Q: The target is a DUF2442 domain-containing protein from Holophagaceae: MDVEEVKFMDIMNTVNALDTKARRVWVESGRILLETEDGRTVAVPVSTYPQLAWGKDEDLKKVRLLGGGKMIHWPRLEEALRPSDLLRDGKVC

The starting nanobody, numbered sequentially along its chain, is: QVQLQESGGGLVQAGGSLRLSCAASGNISSISATGWYRQAPGKEREFVAGIVPSGTVYADSVKGRFTISRDNAKNTVYLQMNSLKPEDTAVYYCAAKEDYGDPDYWGQGTQVTVSS

Modelled complex:
Amino acid sequence: MDVEEVKFMDIMNTVNALDTKARRVWVESGRILLETEDGRTVAVPVSTYPQLAWGKDEDLKKVRLLGGGKMIHWPRLEEALRPSDLLRDGKVC
Amino acid sequence: QVQLQESGGGLVQAGGSLRLSCAASGNISSISATGWYRQAPGKEREFVAGIVPSGTVYADSVKGRFTISRDNAKNTVYLQMNSLKPEDTAVYYCAAKEDYGDPDYWGQGTQVTVSS
Repeated sequence: MDVEEVKFMDIMNTVNALDTKARRVWVESGRILLETEDGRTVAVPVSTYPQLAWGKDEDLKKVRLLGGGKMIHWPRLEEALRPSDLLRDGKVC
Repeated sequence: QVQLQESGGGLVQAGGSLRLSCAASGNISSISATGWYRQAPGKEREFVAGIVPSGTVYADSVKGRFTISRDNAKNTVYLQMNSLKPEDTAVYYCAAKEDYGDPDYWGQGTQVTVSS
């Protein structure tokens, strides 16, 4: 894959990430798992976000979707992330 | 197999400053996060500040007054406490985590007393 092909793929991935809604989110074994409506699954270590890294295990697991999947919220930890944040920081499974 | 040793506590007048140190030894490569908790008499232990590679986090009650930092060469985490208030009086505990959730290791604690 040449340099121009890689640049085009990066642009298309960025556009898709901005449009993406979460279908499901959960925390397992120290990772945030995101399943997107377009079928991607990504994992992000909870330590990526300092507010989550110091949260109690029970509070980490109380994660919810808001806005039809536009926002990922931890009410007990006062942290909110967008699916695009996780797609940027995580690895596709 | 991780040992944490706090130092730097003491008696200080309100408005003053103290710097706490937490030196880690043992299997320190397994630690992903280090931080500080405190416990005032008759109260539950509460989170104060924490540091991970991605950044720092502070309790609302100490934001703007306390700064956590790390010296990797010395395996030491510091808590710089400025503008101290009598309500900051507590035993301060260093804590470390191998994974997410509750801390796995605790120091013995160091007393900080802030007089009016």

A: Every structure and effect here comes from a computer prediction, with nothing measured in a lab.

Q: What does G55Y do to the nanobody?

A: It is predicted to be damaging. The binder's Gly55, in CDR2, only grazes the target's Pro50, and with tyrosine there no reliable complex emerges. The ring may be too bulky, or the loop may need glycine's flexibility. The starting design remains the template.

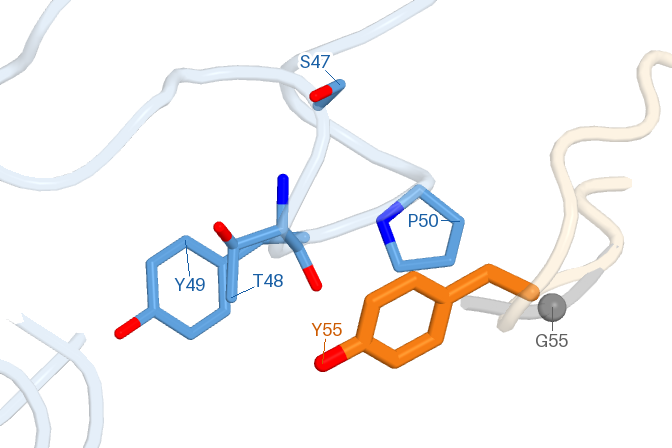
G55Y overlaid on the template's pose near target Ser47 to Pro50, with the old side chain gray, the new one orange and target residues blue. Here and below, any dashes link polar atoms that lie close in one sampled model; a bond that most other predictions lack is treated as absent in the text.

Q: What about K97L/Y100V, in CDR3?

A: The pair is predicted to be advantageous and becomes the template. Leu97 keeps lysine's packing on target Trp54 but gives up its hydrogen bond to the Ala53 backbone. Val100 rests on target Val46, Ser47 and Ala53, whereas tyrosine lay on Ser29 and Gly30.

The binder's Gly101 now forms a backbone hydrogen bond with target Ala53, and its Asp102 bonds with target Asp57. Its Asp60 also leaves the like-charged target Glu78. Leucine plausibly suits an aromatic neighbor, but neither edit can be credited alone.

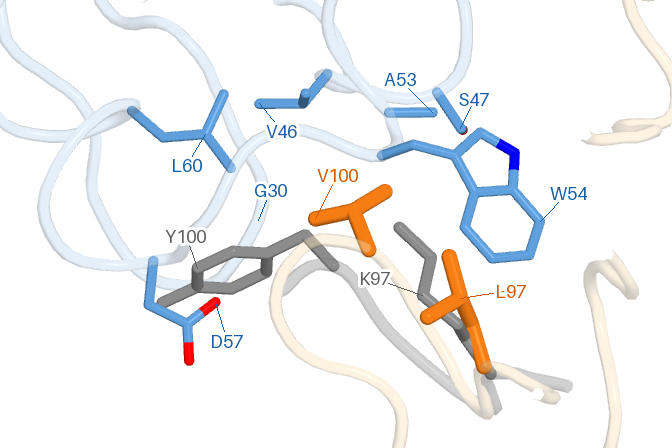
K97L and Y100V with target Gly30, Val46, Ser47, Ala53 and Trp54.

Q: How does V52P/S54K/D99P fare?

A: It is predicted to be severely damaging, with no dependable binding pose. In the template, CDR2's Val52 packs on target Pro50 and Trp54, and Ser54 hydrogen-bonds to the target's Ser47 backbone. CDR3's Asp99 only brushes the target. Prolines could distort both loops and lysine could crowd the serine's site, but the effects are inseparable.

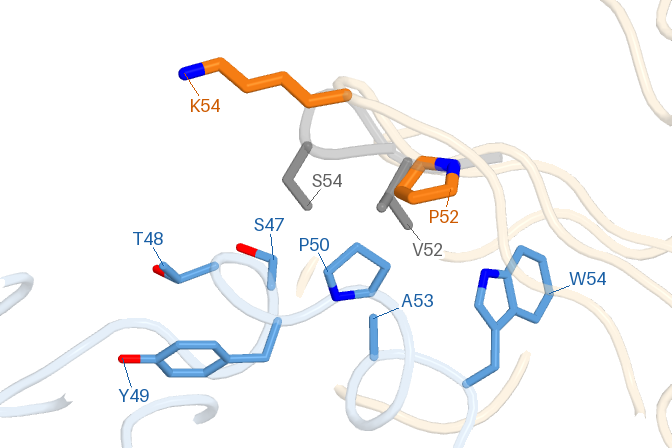
V52P and S54K overlaid on the template's pose near target Ser47, Pro50 and Trp54.

Q: And G35R, in CDR1?

A: The prediction is that it is very damaging. The binder's Gly35 sits at the edge of target Trp54, and arginine leaves no convincing complex. A long, charged side chain probably takes space the tryptophan needs.

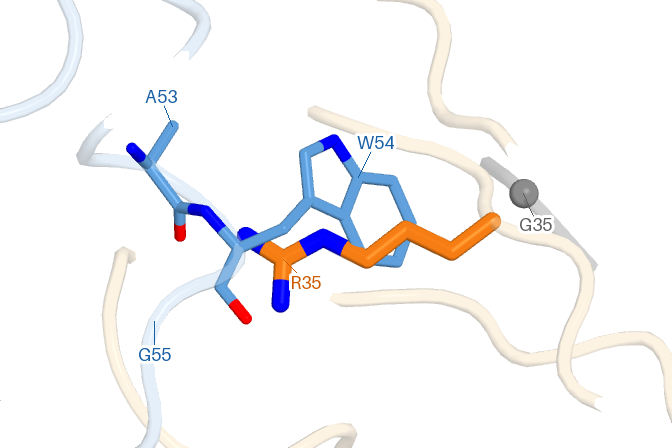
G35R overlaid on the template's pose beside target Ala53, Trp54 and Gly55.

Q: What happens with A95G?

A: This is predicted to be highly damaging, and the docking becomes uncertain. Ala95, at the base of the binder's CDR3, hardly meets target Trp54, so contacts do not explain it. Its methyl group may support the loop.

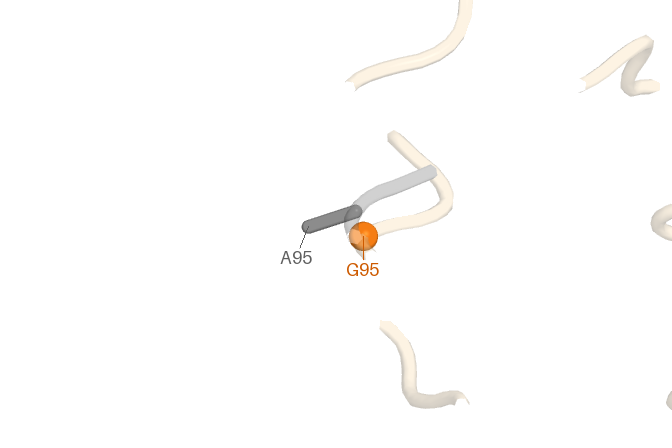
A95G, with no target residue close enough to be drawn.

Q: What is the effect of D102H?

A: A severely damaging one is predicted. CDR3's Asp102 packs against target Asp57 and shares backbone-mediated hydrogen bonds with it, despite their like charges. Histidine would remove that repulsion, yet it yields no trustworthy pose. Perhaps the ring fits poorly here.

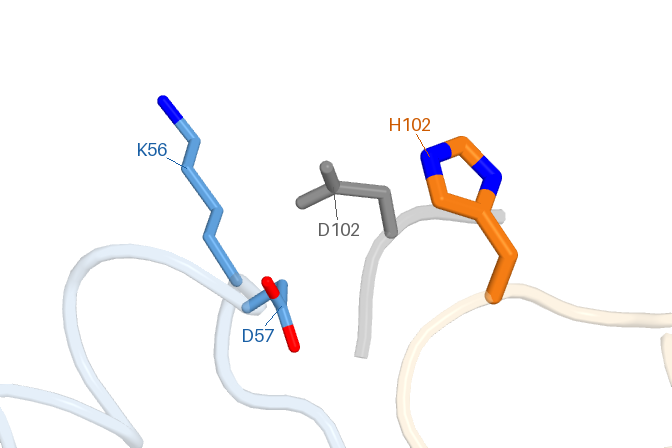
D102H beside target Lys56 and Asp57.

Q: How about V52P/T56S/L97F?

A: Together they are predicted to be very damaging, leaving the binder without a clear placement. Its Val52 and Leu97 both pack on target Trp54, while Thr56 only skims Pro50. Proline or the larger phenylalanine might upset the fit around the tryptophan, though no edit is isolated.

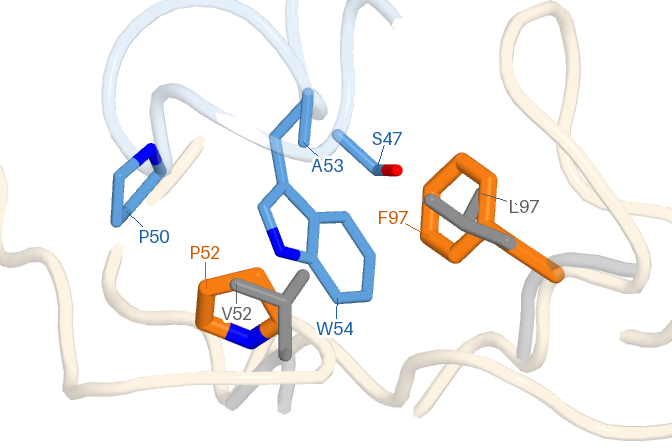
V52P and L97F overlaid on the template's pose near target Pro50, Ala53 and Trp54.

Q: What comes of V57A/V100Y/D102E?

A: This mutant is predicted to be advantageous, and it is the new template. In CDR2, Ala57 keeps valine's packing on target Pro50 and Gln51 but no longer reaches Trp54. The restored Tyr100 packs on target Gly30, Val46 and Leu60, and hydrogen-bonds to Asp57 and the Gly30 backbone.

Glu102 gives up the bonds to target Asp57 and lies against Lys56, plausibly a better neighbor for an acid. The gain comes even though the binder's Asp60 is again close to target Glu78.

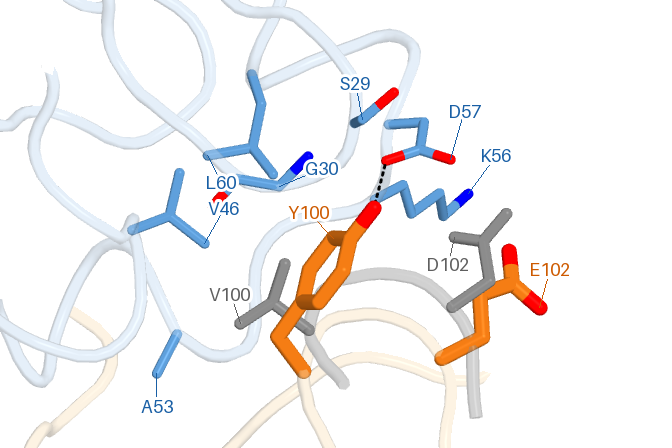
V100Y and D102E with target Gly30, Val46, Lys56, Asp57 and Leu60.

Q: What does Y100V do alone on this template?

A: Here it is predicted to be damaging. Valine packs on target Val46, Ser47 and Ala53, but loses both of tyrosine's hydrogen bonds and its reach to Leu60. Tyr100 therefore earns its place in this template, which suggests that the earlier K97L/Y100V gain owed more to leucine.

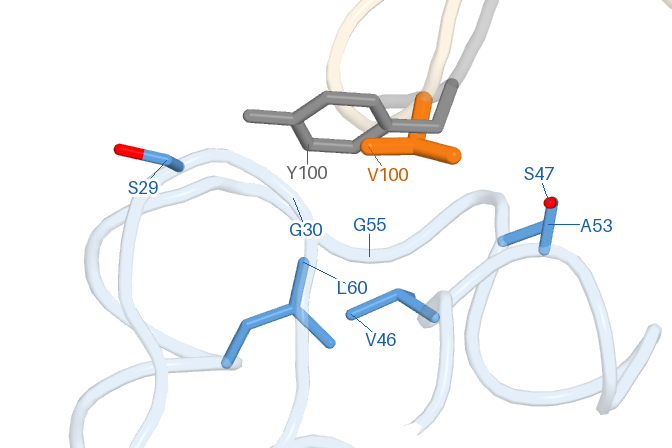
Y100V among target Gly30, Val46, Ser47, Ala53 and Leu60.

Q: And Y58D, in CDR2?

A: It is predicted to be damaging. The binder's Tyr58 hydrogen-bonds through its backbone to target Gln51, whereas aspartate holds no stable contact. The binder's Ser54 also loses its bond to the target's Ser47 backbone and its packing on Thr48 and Pro50. Leu97 gains contact with target Ala53, but that does not compensate. The ring may help hold CDR2 in position.

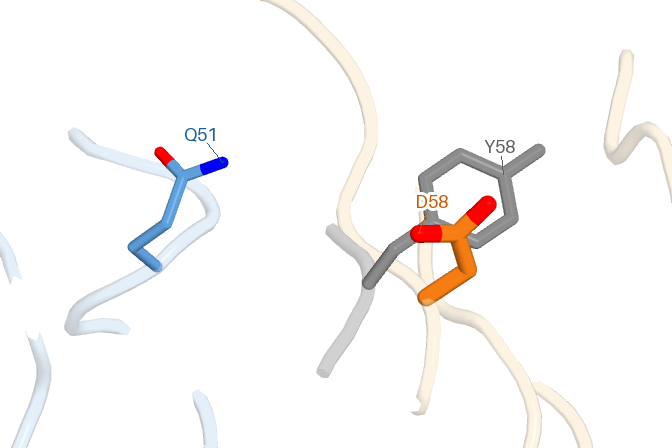
Y58D beside target Gln51.

Q: How does S54G turn out?

A: Strongly damaging, according to the prediction. The binder's Ser54 hydrogen-bonds to the backbone of target Ser47 and Thr48 and packs on Thr48 and Pro50, while glycine scarcely makes contact. Farther off, Tyr100 loses its bond to target Gly30 and Glu102 leaves target Lys56. The small hydroxyl appears to be an anchor for the wider interface.

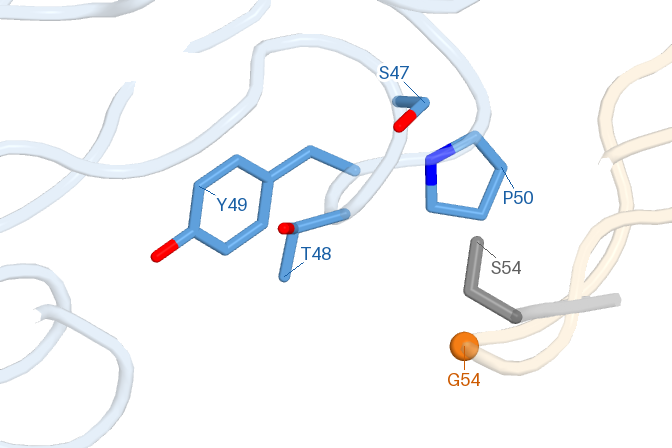
S54G next to target Ser47, Thr48 and Pro50.

Q: What about G101R?

A: This edit is predicted to be severely damaging. CDR3's Gly101 bonds backbone to backbone with target Ala53, and with arginine no credible pose is found. Such a close approach probably leaves little room for a side chain.

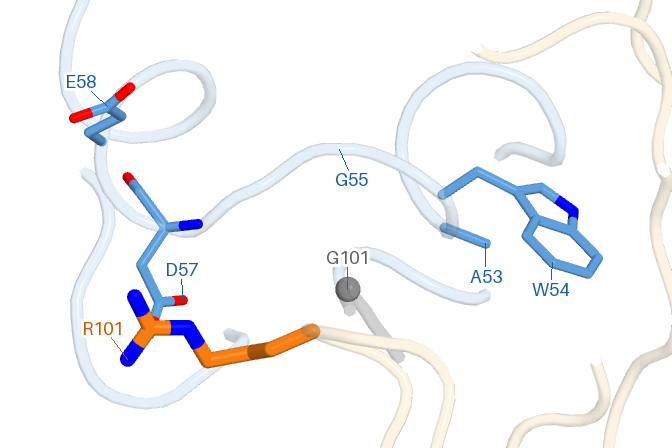
G101R overlaid on the template's pose near target Ala53, Trp54 and Asp57.

Q: What does A33G do?

A: It is predicted to be advantageous and is carried into the template. CDR1's Ala33 packs on target Trp54, while glycine is only just in reach of it. However, the binder's Val52 and Tyr100 both gain packing on target Ala53. Removing the methyl group may let the neighboring loops settle closer.

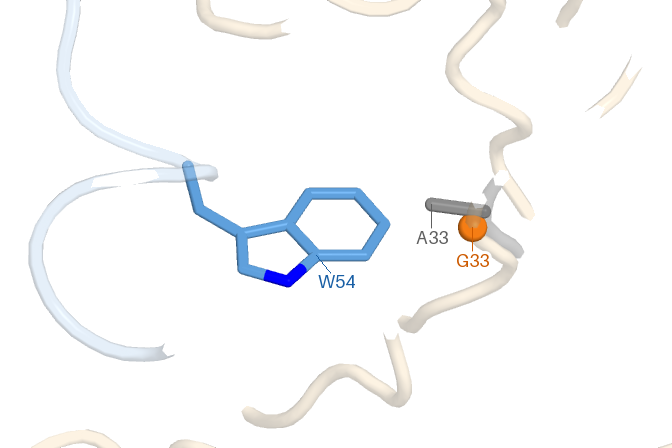
A33G beside target Trp54.

Q: And T34V, next door?

A: That is predicted to be tolerated, with essentially no change, so the template keeps threonine. The two side chains are similar in shape, and either has only marginal contact with target Trp54.

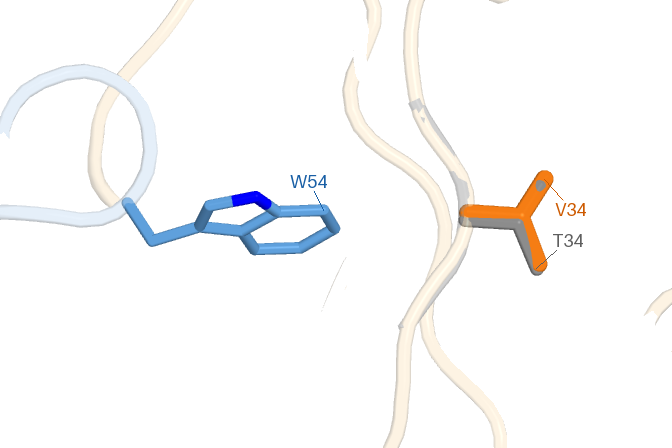
T34V near target Trp54.

Q: How does G50F/A57L/G101P fare?

A: The combination is predicted to be highly damaging and gives no reliable complex. The binder's Gly50 borders target Trp54, and its Ala57 packs on Pro50 and Gln51, so larger residues may crowd both sites. Proline at 101 also lacks the backbone NH that glycine can offer target Ala53. Any of these could be responsible.

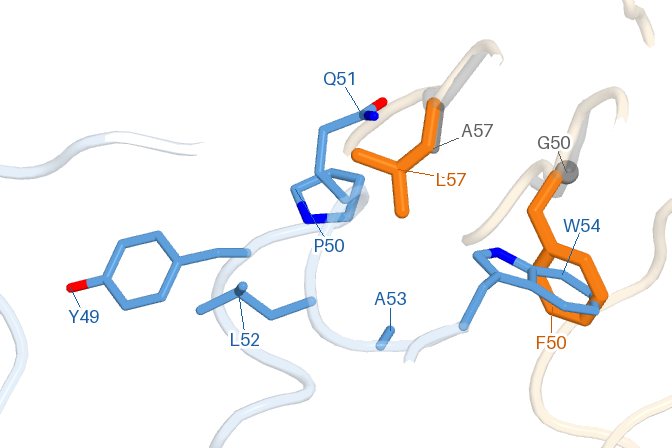
G50F and A57L overlaid on the template's pose near target Pro50, Gln51 and Trp54.

Q: What is the result of G35D/L97F?

A: It is predicted to be very damaging, with no settled pose. The binder's Gly35 and Leu97 both adjoin target Trp54, and the edits put a charge and extra bulk there. This fits the earlier losses involving these positions, without showing which edit matters more.

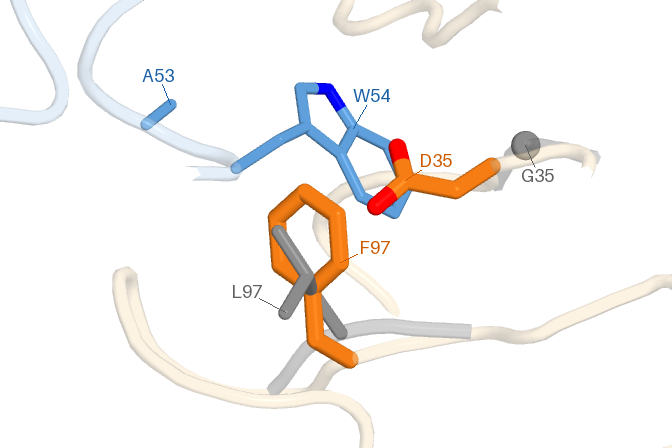
G35D and L97F overlaid on the template's pose beside target Ala53 and Trp54.

Q: What about S54Y?

A: Tyrosine here is predicted to be strongly damaging. It packs on target Ser47, Thr48 and Pro50 but loses serine's hydrogen bonds to the target backbone, and the binder's Val52 slips off target Ala53. As with glycine, the likely problem is the absence of a short hydrogen-bonding side chain.

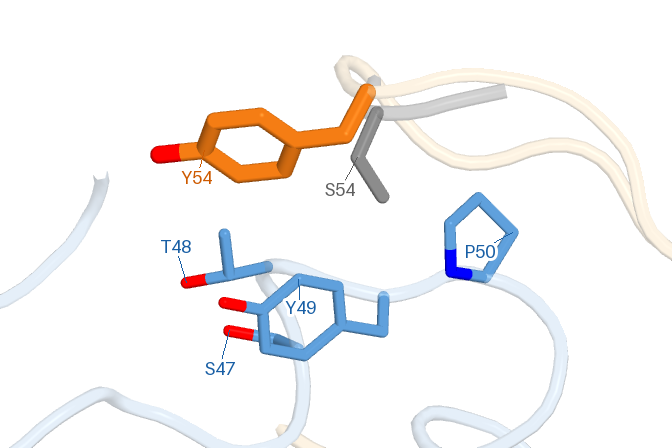
S54Y against target Ser47, Thr48 and Pro50.

Q: And A57V/L97K/E102P?

A: These are predicted to be severely damaging, and no convincing pose remains. In the template, Ala57 packs on target Pro50 and Gln51, Leu97 on Trp54, and Glu102 on Lys56. Valine and lysine were both in the starting design, so suspicion falls on proline reshaping CDR3, though they too may fit this template poorly.

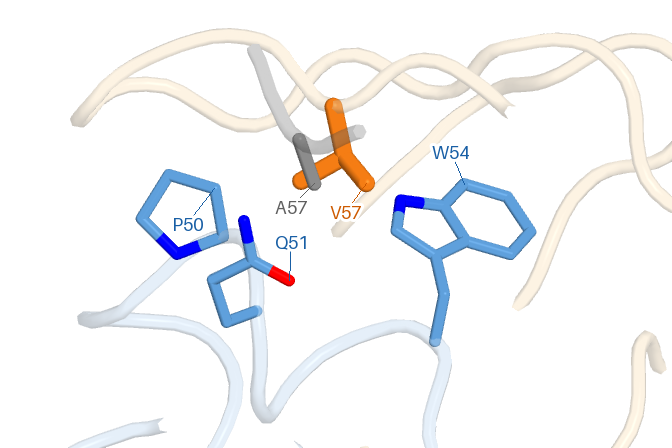
A57V near target Pro50, Gln51 and Trp54.

Q: Which design is best overall?

A: The template carrying A33G/V57A/K97L/D102E, with Tyr100 as at the start. It is predicted to be far better than the starting nanobody, and its interface is modelled with confidence: QVQLQESGGGLVQAGGSLRLSCAASGNISSISGTGWYRQAPGKEREFVAGIVPSGTAYADSVKGRFTISRDNAKNTVYLQMNSLKPEDTAVYYCAALEDYGEPDYWGQGTQVTVSS

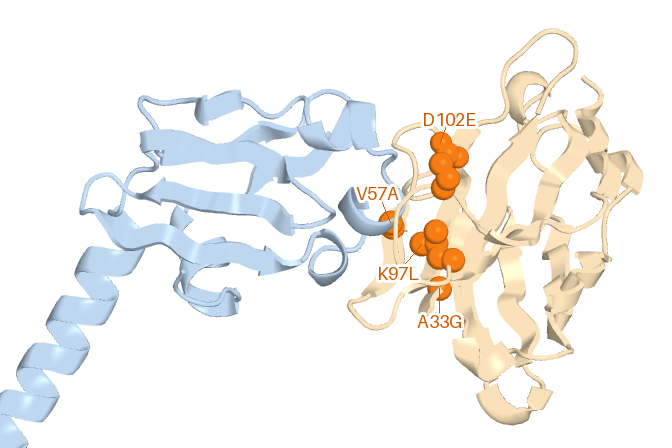
The final complex, with the target pale blue, the binder pale orange and side chains that differ from the start as orange spheres.

Q: What does this target want from a binder?

A: The predictions favor a hydrophobic cradle for the target's helical Trp54, built from the binder's framework Tyr37 and Phe47, with Val52 and Leu97. Beside it they favor glycine at binder positions 33 and 35, and alanine at 95.

In CDR2, they favor a small hydroxyl at 54 for the backbone of target Ser47 and Thr48, and tyrosine at 58, whose backbone bonds to target Gln51. In CDR3, they favor Tyr100 spanning target Gly30 to Asp57, and Gly101 against the target's Ala53 backbone. Ala57 on target Pro50 and Glu102 on target Lys56 belong to the best design, though neither is tested alone.

They disfavor bulky replacements for the binder's Gly35, Gly55 and Gly101, histidine at 102, and loss of the serine's hydrogen bonds. Loop prolines and phenylalanine at 97 also look risky, but appear only alongside other edits.